# Designing a minibinder for an ArsR family regulator

The target is an ArsR family transcriptional regulator from Desulfovibrio vulgaris.

Target sequence: MDTTTQHIEKQAQLFKALGHPSRLRMVHFLKGGARCVCELQELIGSDMSTVSRHLSVLKNAKIVKDEKKGTNVYYSLALPCLSAFLECTYDTPFRRKCCVESMGIANGNQEVEG

Starting binder: HLSKKERRKERHLRKLDRMIEDFHKTAAPHVAEMERLEALLKKNGGSPEIKKEIDDEEQAFGLFLMAVFLAMVALLQKMNEDEKQN

In silico complex, binder last:
Amino acid sequence: MDTTTQHIEKQAQLFKALGHPSRLRMVHFLKGGARCVCELQELIGSDMSTVSRHLSVLKNAKIVKDEKKGTNVYYSLALPCLSAFLECTYDTPFRRKCCVESMGIANGNQEVEG
Amino acid sequence: HLSKKERRKERHLRKLDRMIEDFHKTAAPHVAEMERLEALLKKNGGSPEIKKEIDDEEQAFGLFLMAVFLAMVALLQKMNEDEKQN
Repeated sequence: MDTTTQHIEKQAQLFKALGHPSRLRMVHFLKGGARCVCELQELIGSDMSTVSRHLSVLKNAKIVKDEKKGTNVYYSLALPCLSAFLECTYDTPFRRKCCVESMGIANGNQEVEG
Repeated sequence: HLSKKERRKERHLRKLDRMIEDFHKTAAPHVAEMERLEALLKKNGGSPEIKKEIDDEEQAFGLFLMAVFLAMVALLQKMNEDEKQN
């Protein structure tokens, strides 16, 4: 019935998936490209069952996607606009310029200046 | 001295800097609390009460992240509108 309420709930669930420091670190690391599960485990320093649980939360929220390449599973970001937001909030040397350039406005306006 | 347009852009950029600073001030205690709760969870063998505290903290910080995201989008939209006018 109330589609606005349903969209807000889905948005809240998306951001709840980012409400854990380990998951935020994983998403930040994935900005640099696809990573195998072993690299994500080394980053977090947790046992594999914990890492797999976090990745399942991120995958169920559609923040990451997986792909099997040979015997390894790789994870990559599925939401590019979210990675830009996270970059703006965690990359202190270029916060201003990164945020303006990376998050862009849906109307197609562009800011190019440096 | 800066032009009128440049002064408006600078005010928006200062607002953005304050939003990012406020985000980090809120995120720091969240990271500390989650580290504390995760350590307690391991020590107490997966207590349901601690799992609920973790879930509640994730939800609260998740709502905070959403609010910050929406505020940043609104600010960037206003900056683009100001660029189109004078």

All structures here are computed, and the effect of each substitution is inferred from those predictions rather than measured.

## Where the two binder helices meet the target

Problem 1. How does the starting binder respond to Lys9Phe and Leu65Phe?

Solution. It is predicted to bind far more weakly, with no reliable pose, so the start remains the working design. Binder Lys9 has no steady partner, while Leu65, on the second helix, rests against target Phe15 and Leu18. A rigid ring may crowd that hydrophobic patch, though this round cannot separate the two substitutions.

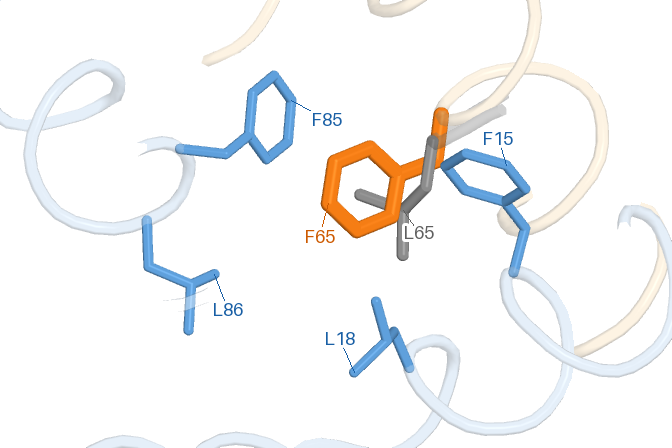
Leu65Phe, with the old side chain gray, the new one orange, and target Phe15, Leu18, Phe85 and Leu86 blue. These views use one predicted model apiece and draw its polar contacts as dashes; the description keeps to bonds found in a majority of the models.

Problem 2. What about Leu65Arg with Gln77Asn?

Solution. This pair underperforms badly in silico, and its placement is uncertain. Binder Gln77 only grazes target Ile105, so the likelier cost is putting arginine's charge against target Phe15 and Leu18.

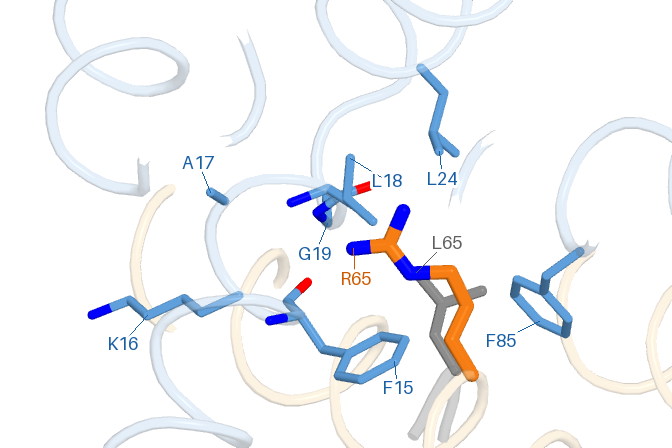
Leu65Arg overlaid on the earlier pose, near target Phe15, Leu18, Leu24 and Phe85.

Problem 3. What do Glu10Arg and Phe23Arg do on the first helix?

Solution. The variant is expected to be a weaker binder. Its Arg10 loses the salt bridge that glutamate makes with target Arg96, as like charges would suggest. Binder Arg23 trades packing against target Thr89 for a hydrogen bond. Although binder Ile20 also reaches that threonine, packing against target Cys99, Tyr90 and Pro21 is lost elsewhere.

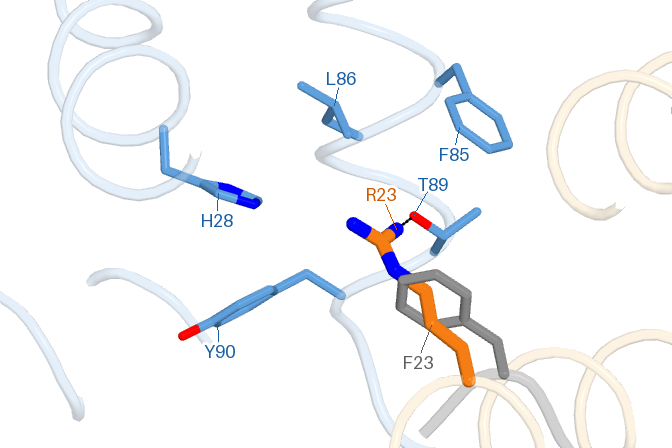
Phe23Arg beside target Phe85, Thr89 and Tyr90.

Problem 4. How do Met34Leu and Gly62Ala fare?

Solution. Predicted binding is much weaker, and no dependable pose emerges. Binder Met34 lies against target His20 and Pro21, while Gly62 skims target Phe15, Lys16 and Gly19. Leucine's branch may fit poorly, or there may be no room for even a methyl group in place of glycine.

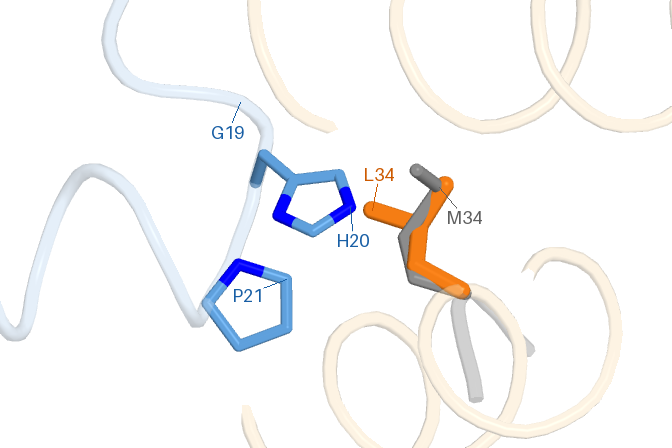
Met34Leu beside target Gly19, His20 and Pro21.

Problem 5. What follows from Glu58Leu with Leu76Phe?

Solution. The design is predicted to bind far more weakly and cannot be placed with confidence. Binder Glu58 touches target Gly19 and His20 and forms a salt bridge with Arg23, which leucine cannot do. Binder Leu76 meets target Val100, Met103 and Ile105. From this round alone, either site could be responsible.

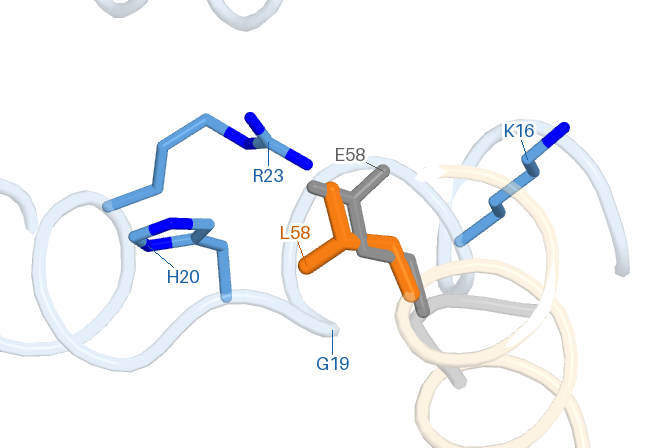
Glu58Leu overlaid on the earlier pose, near target Gly19, His20 and Arg23.

Problem 6. What happens with Phe23Val and Met34Gln?

Solution. A much weaker binder is expected, again without a trustworthy pose. Valine shortens the side chain facing target Thr89, and glutamine brings a long polar group to the position facing target His20 and Pro21. The old contacts do not settle which matters.

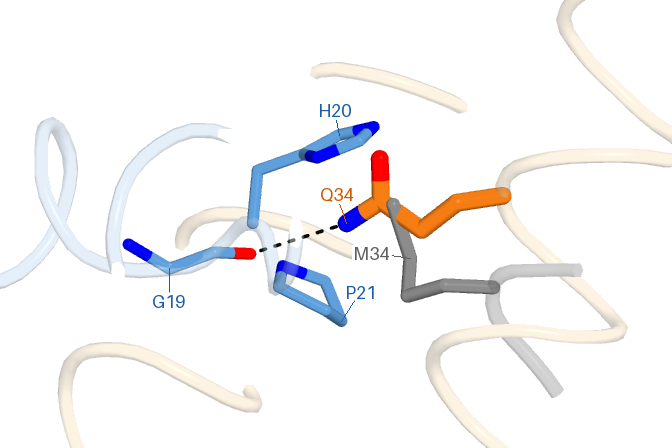
Met34Gln beside target Gly19, His20 and Pro21.

Problem 7. How do Gly62Glu and Val73Ile compare with the working design?

Solution. They underperform by a wide margin in silico, leaving the pose unresolved. Binder Val73 only brushes target Met103, and isoleucine is a modest change. Both replacements of binder Gly62 accompany large losses, suggesting that the helix needs a close approach there.

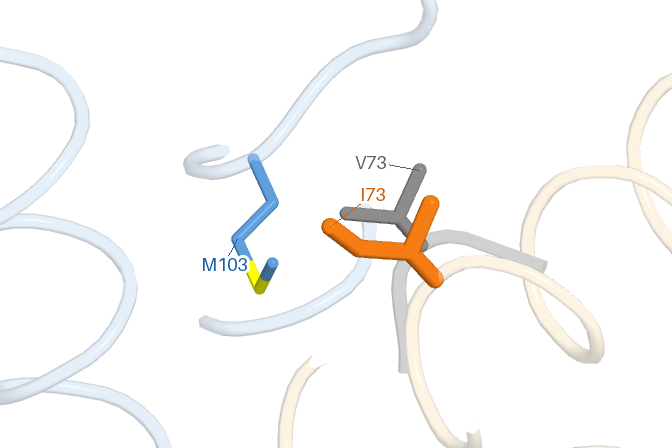
Val73Ile overlaid on the earlier pose, near target Met103.

## The target's aromatic patch and its flanks

Problem 8. What is the effect of Phe69Tyr and Asn80Lys?

Solution. The variant is predicted to bind more tightly and becomes the working design. Binder Tyr69 keeps the ring's contacts with target Phe15 and Phe85 but leaves Met103, and binder Lys80 meets target Ile105 as asparagine did. Binder His24 gains packing against target Thr89 and Asp91, while binder Glu10 loses its salt bridge and His30 its contact with target Pro21. These mixed changes do not clearly explain the gain.

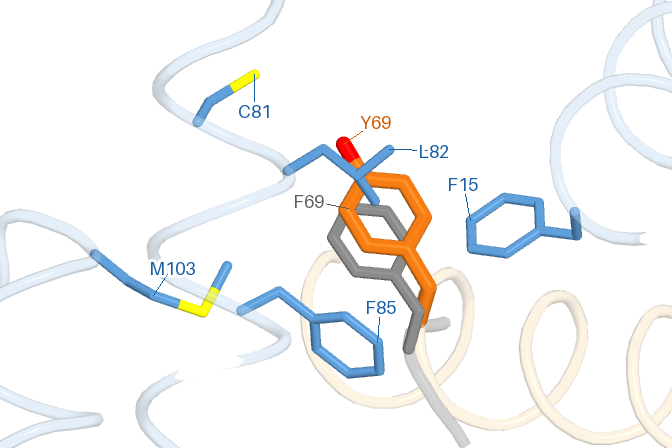
Phe69Tyr among target Phe15, Phe85 and Met103.

Problem 9. Where do Leu65Lys and Tyr69Gln take this design?

Solution. It is expected to be a far weaker binder, with no reliable pose. Binder Leu65 and Tyr69 together cover target Phe15, Leu18 and Phe85. A charged amine and a polar amide probably make poor partners for that greasy surface.

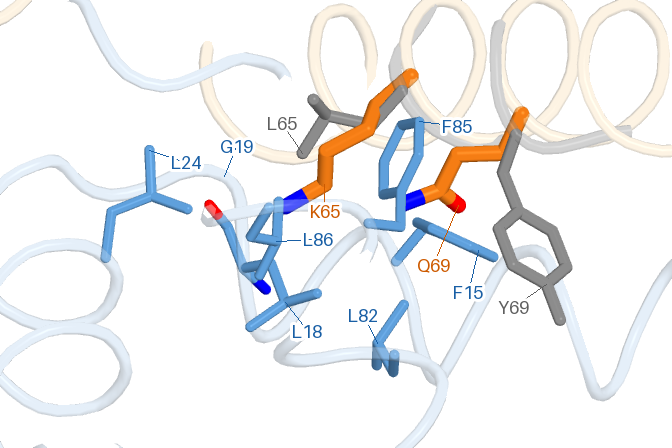
Leu65Lys and Tyr69Gln overlaid on the earlier pose, near target Phe15, Leu18 and Phe85.

Problem 10. What comes of Ile20Val with Met34Ser?

Solution. The pair outperforms the working design in silico, and both are kept. Binder Val20 retains contact with target Arg95, while Ser34 keeps target Pro21 but gives up His20. Binder Glu10 recovers its salt bridge, Leu65 reaches target Leu24, and binder Met72 meets target Thr89. Smaller side chains may let the helices settle better, though neither can be credited alone.

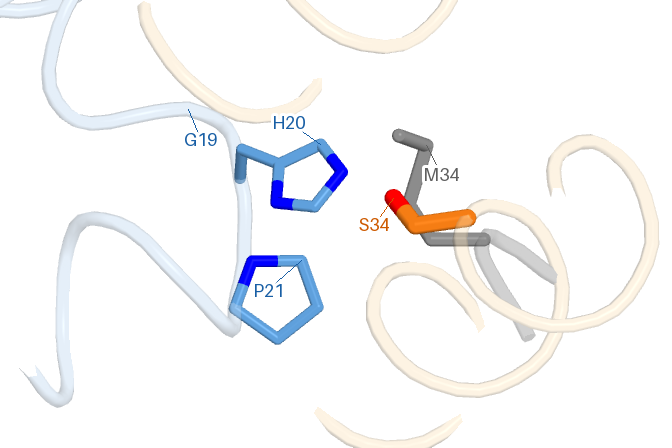
Met34Ser beside target Gly19, His20 and Pro21.

Problem 11. How does Leu76Phe fare alongside Glu38Asp?

Solution. Tighter binding is predicted, and both substitutions carry forward. Binder Leu76 by now touches only target Met103, whereas phenylalanine spans target Cys88, Cys99, Met103 and Ile105, plausibly filling a hydrophobic hollow. Binder Asp38 keeps the hydrogen bond to target His20 without glutamate's packing. Binder Met79 also reaches target Ile105, and binder Lys80 hydrogen-bonds to the backbone of target Met103. In hindsight, Glu58Leu is the likelier cause of round 5's loss, although the background differs.

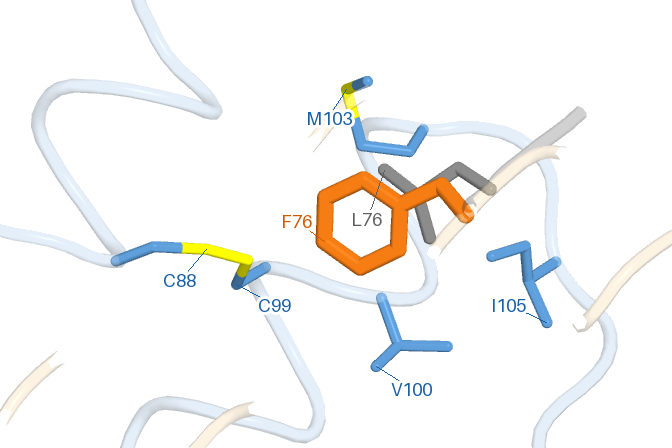
Leu76Phe among target Cys88, Cys99, Met103 and Ile105.

## The rim of the interface

Problem 12. What do Asp55Thr and Glu83Gly change?

Solution. The design is predicted to bind more weakly. Binder Asp55 forms a salt bridge with target Lys16, which neutral threonine hardly reaches. Binder Gly83 gives up glutamate's faint contact with target Ile105 and Ala106. Binder Gln59 also leaves target Lys16, and binder Lys80 loses its hydrogen bond. Both the missing charge pair and a helix loosened by glycine could contribute.

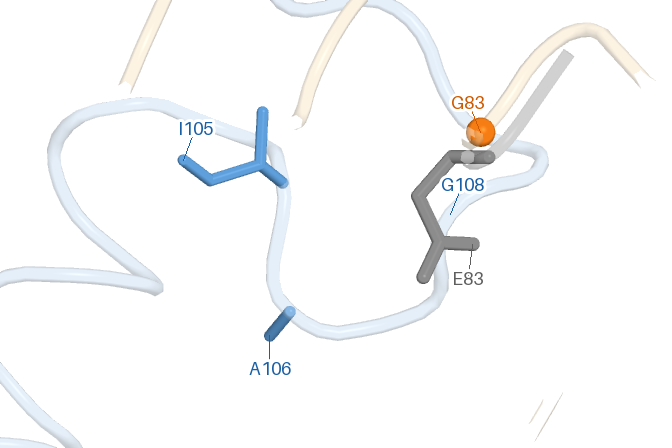
Glu83Gly near target Ile105, Ala106 and Gly108.

Problem 13. What results from Val20Tyr and His24Ile?

Solution. Predicted binding is about the same, so the working design stands. Binder Val20 now only grazes target Cys88, whereas tyrosine lies against target Thr89 and Arg95 and hydrogen-bonds to Asp91. Binder Ile24, however, loses histidine's hydrogen bond to the backbone of target Thr89. Elsewhere, packing is gained at target Cys99 and lost at Leu24, so the effects may cancel.

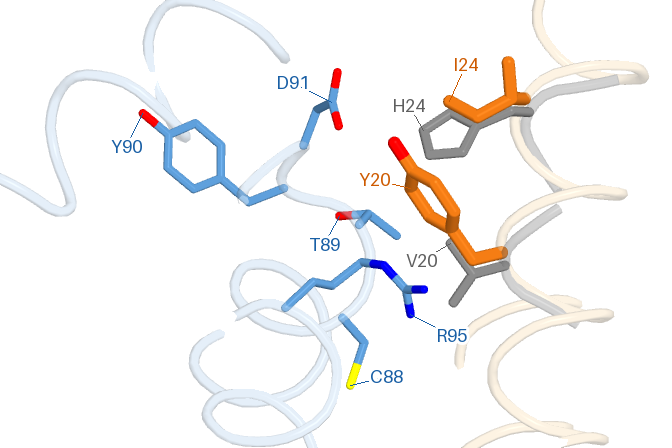
Val20Tyr and His24Ile near target Thr89, Asp91 and Arg95.

Problem 14. How does the binder take Phe61Ile with Lys80Glu?

Solution. It underperforms in silico. Binder Phe61 covers target Gly19, His20 and Leu24, but isoleucine reaches only the glycine. Binder Glu80 loses lysine's hydrogen bond to the backbone of target Met103 and most of its contact with Ile105. Binder Phe76 also slips off target Cys88. New packing by binder Val20 and Glu58 apparently cannot compensate.

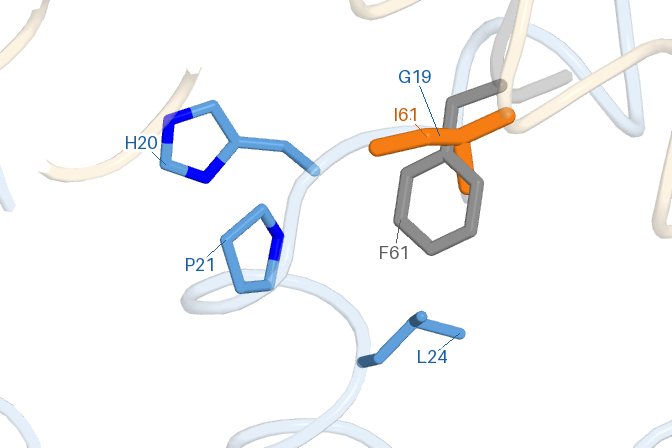
Phe61Ile beside target Gly19, His20 and Leu24.

Problem 15. What happens with Phe23Leu and Leu70Ala?

Solution. The variant performs about equally in silico and is not adopted. Binder Leu23 rests on target Thr89 as phenylalanine does, and binder Ala70 gives up only a glancing contact with target Gln11. Neither position seems to need its full bulk.

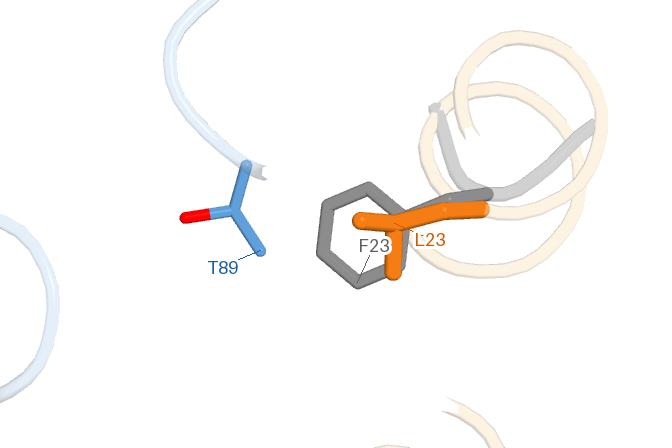
Phe23Leu beside target Thr89.

## Around the target's charged side chains

Problem 16. How does Phe23Val fare when paired with Glu58Asp?

Solution. Binding is expected to be essentially unchanged, and the working design stays. Binder Val23 loses target Thr89. Binder Asp58 leaves target Gly19 but preserves the salt bridge to Arg23, suggesting that charge matters more than length there. Possibly offsetting the losses, binder Ser34 gains target His20, and binder Asp38 adds a salt bridge to target Arg53 and a hydrogen bond to His54. Suspicion for round 6 now leans toward Met34Gln.

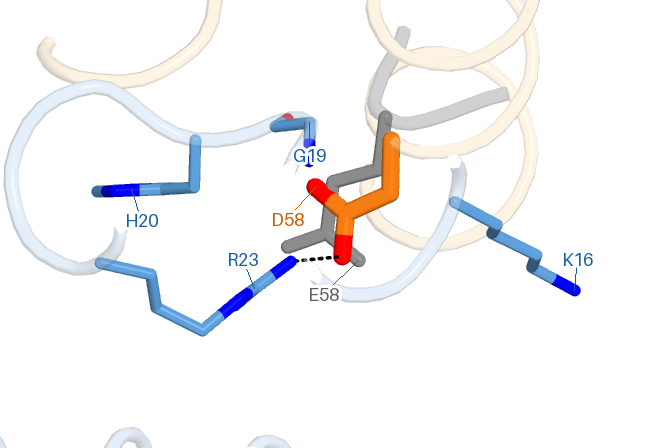
Glu58Asp near target Gly19, His20 and Arg23.

Problem 17. What is the effect of Lys9Trp and Asp17Trp?

Solution. The design is predicted to bind much more weakly. In the working design, Lys9 hydrogen-bonds to the backbone of target Ala106, and binder Asp17 lies against target Arg96 in a salt bridge. Neither tryptophan finds a steady partner. The pose shifts, and binder Phe76 loses target Cys88, Cys99 and Ile105, so those polar contacts may help position the hydrophobic ones.

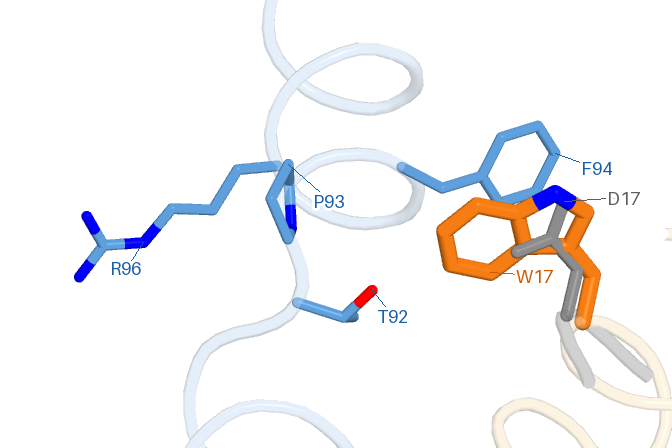
Asp17Trp near target Pro93, Phe94 and Arg96.

Problem 18. What about Asp38Pro with Asp55Asn?

Solution. A far weaker binder is expected, and its pose is uncertain. Proline cannot reproduce binder Asp38's hydrogen bond to target His20 and may distort the helix. Asparagine resembles binder Asp55 in shape but lacks the charge for a salt bridge with target Lys16.

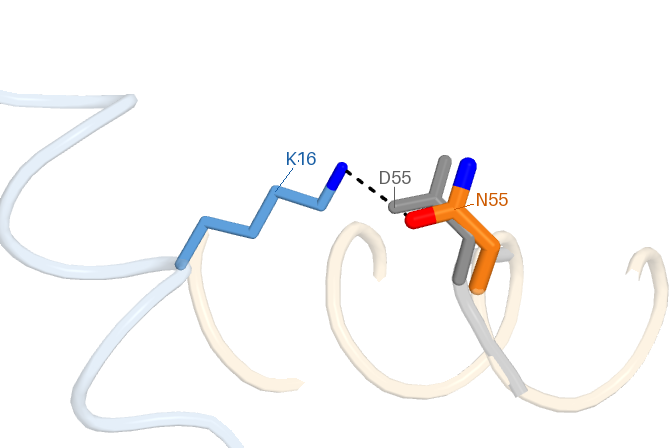
Asp55Asn beside target Lys16.

Problem 19. How do Glu58Lys and Met66Ala fare?

Solution. They underperform severely in silico, with no dependable placement. Lysine puts a positive charge where binder Glu58 pairs with target Arg23, probably causing repulsion. Alanine removes most of the side chain that covers target Gln11, Ala12 and Phe15. Either could explain the loss.

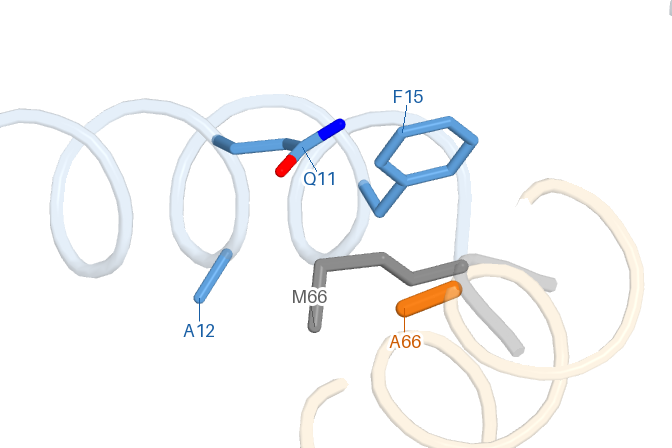
Met66Ala overlaid on the earlier pose, near target Gln11, Ala12 and Phe15.

## What this target wants from a binder

The best design comes from round 11 and is predicted to bind far more tightly than the start, with a confidently modelled interface. It carries Ile20Val, Met34Ser, Glu38Asp, Phe69Tyr, Leu76Phe and Asn80Lys.

Final binder: HLSKKERRKERHLRKLDRMVEDFHKTAAPHVAESERLDALLKKNGGSPEIKKEIDDEEQAFGLFLMAVYLAMVALFQKMKEDEKQN

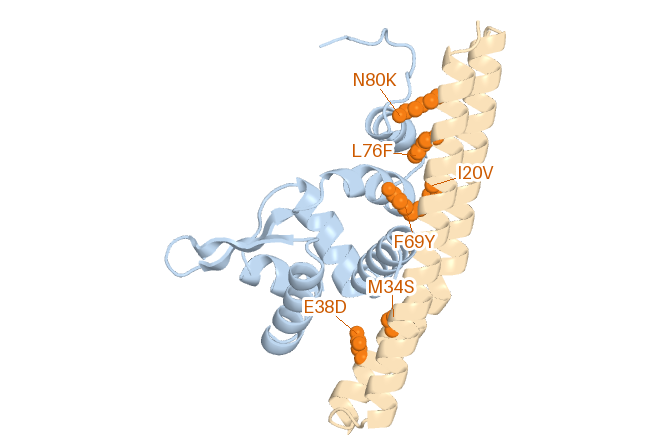
The final complex, with the target pale blue, the binder pale orange and side chains that differ from the start as orange spheres.

Because substitutions come in pairs, single-position preferences are inferences. The predictions favor a hydrophobic face on the binder's second helix: Phe61, Leu65, Met66 and Tyr69 over the target surface around Phe15, Leu18, Leu24 and Phe85, and binder Phe76 among target Cys88, Cys99, Met103 and Ile105.

Around that core, they favor acidic binder residues at 10 and 17 for target Arg96, at 55 for target Lys16, and at 58 for target Arg23. Binder Asp38 and Lys80 supply hydrogen bonds, and small residues seem to suit positions 34 and 62. Binder positions 20, 23, 24 and 70 tolerate some variation.

The predictions disfavor charge or a bulky ring at binder position 65, replacing its Gly62, proline at 38, and removing or reversing the negative charges that face the target's basic side chains.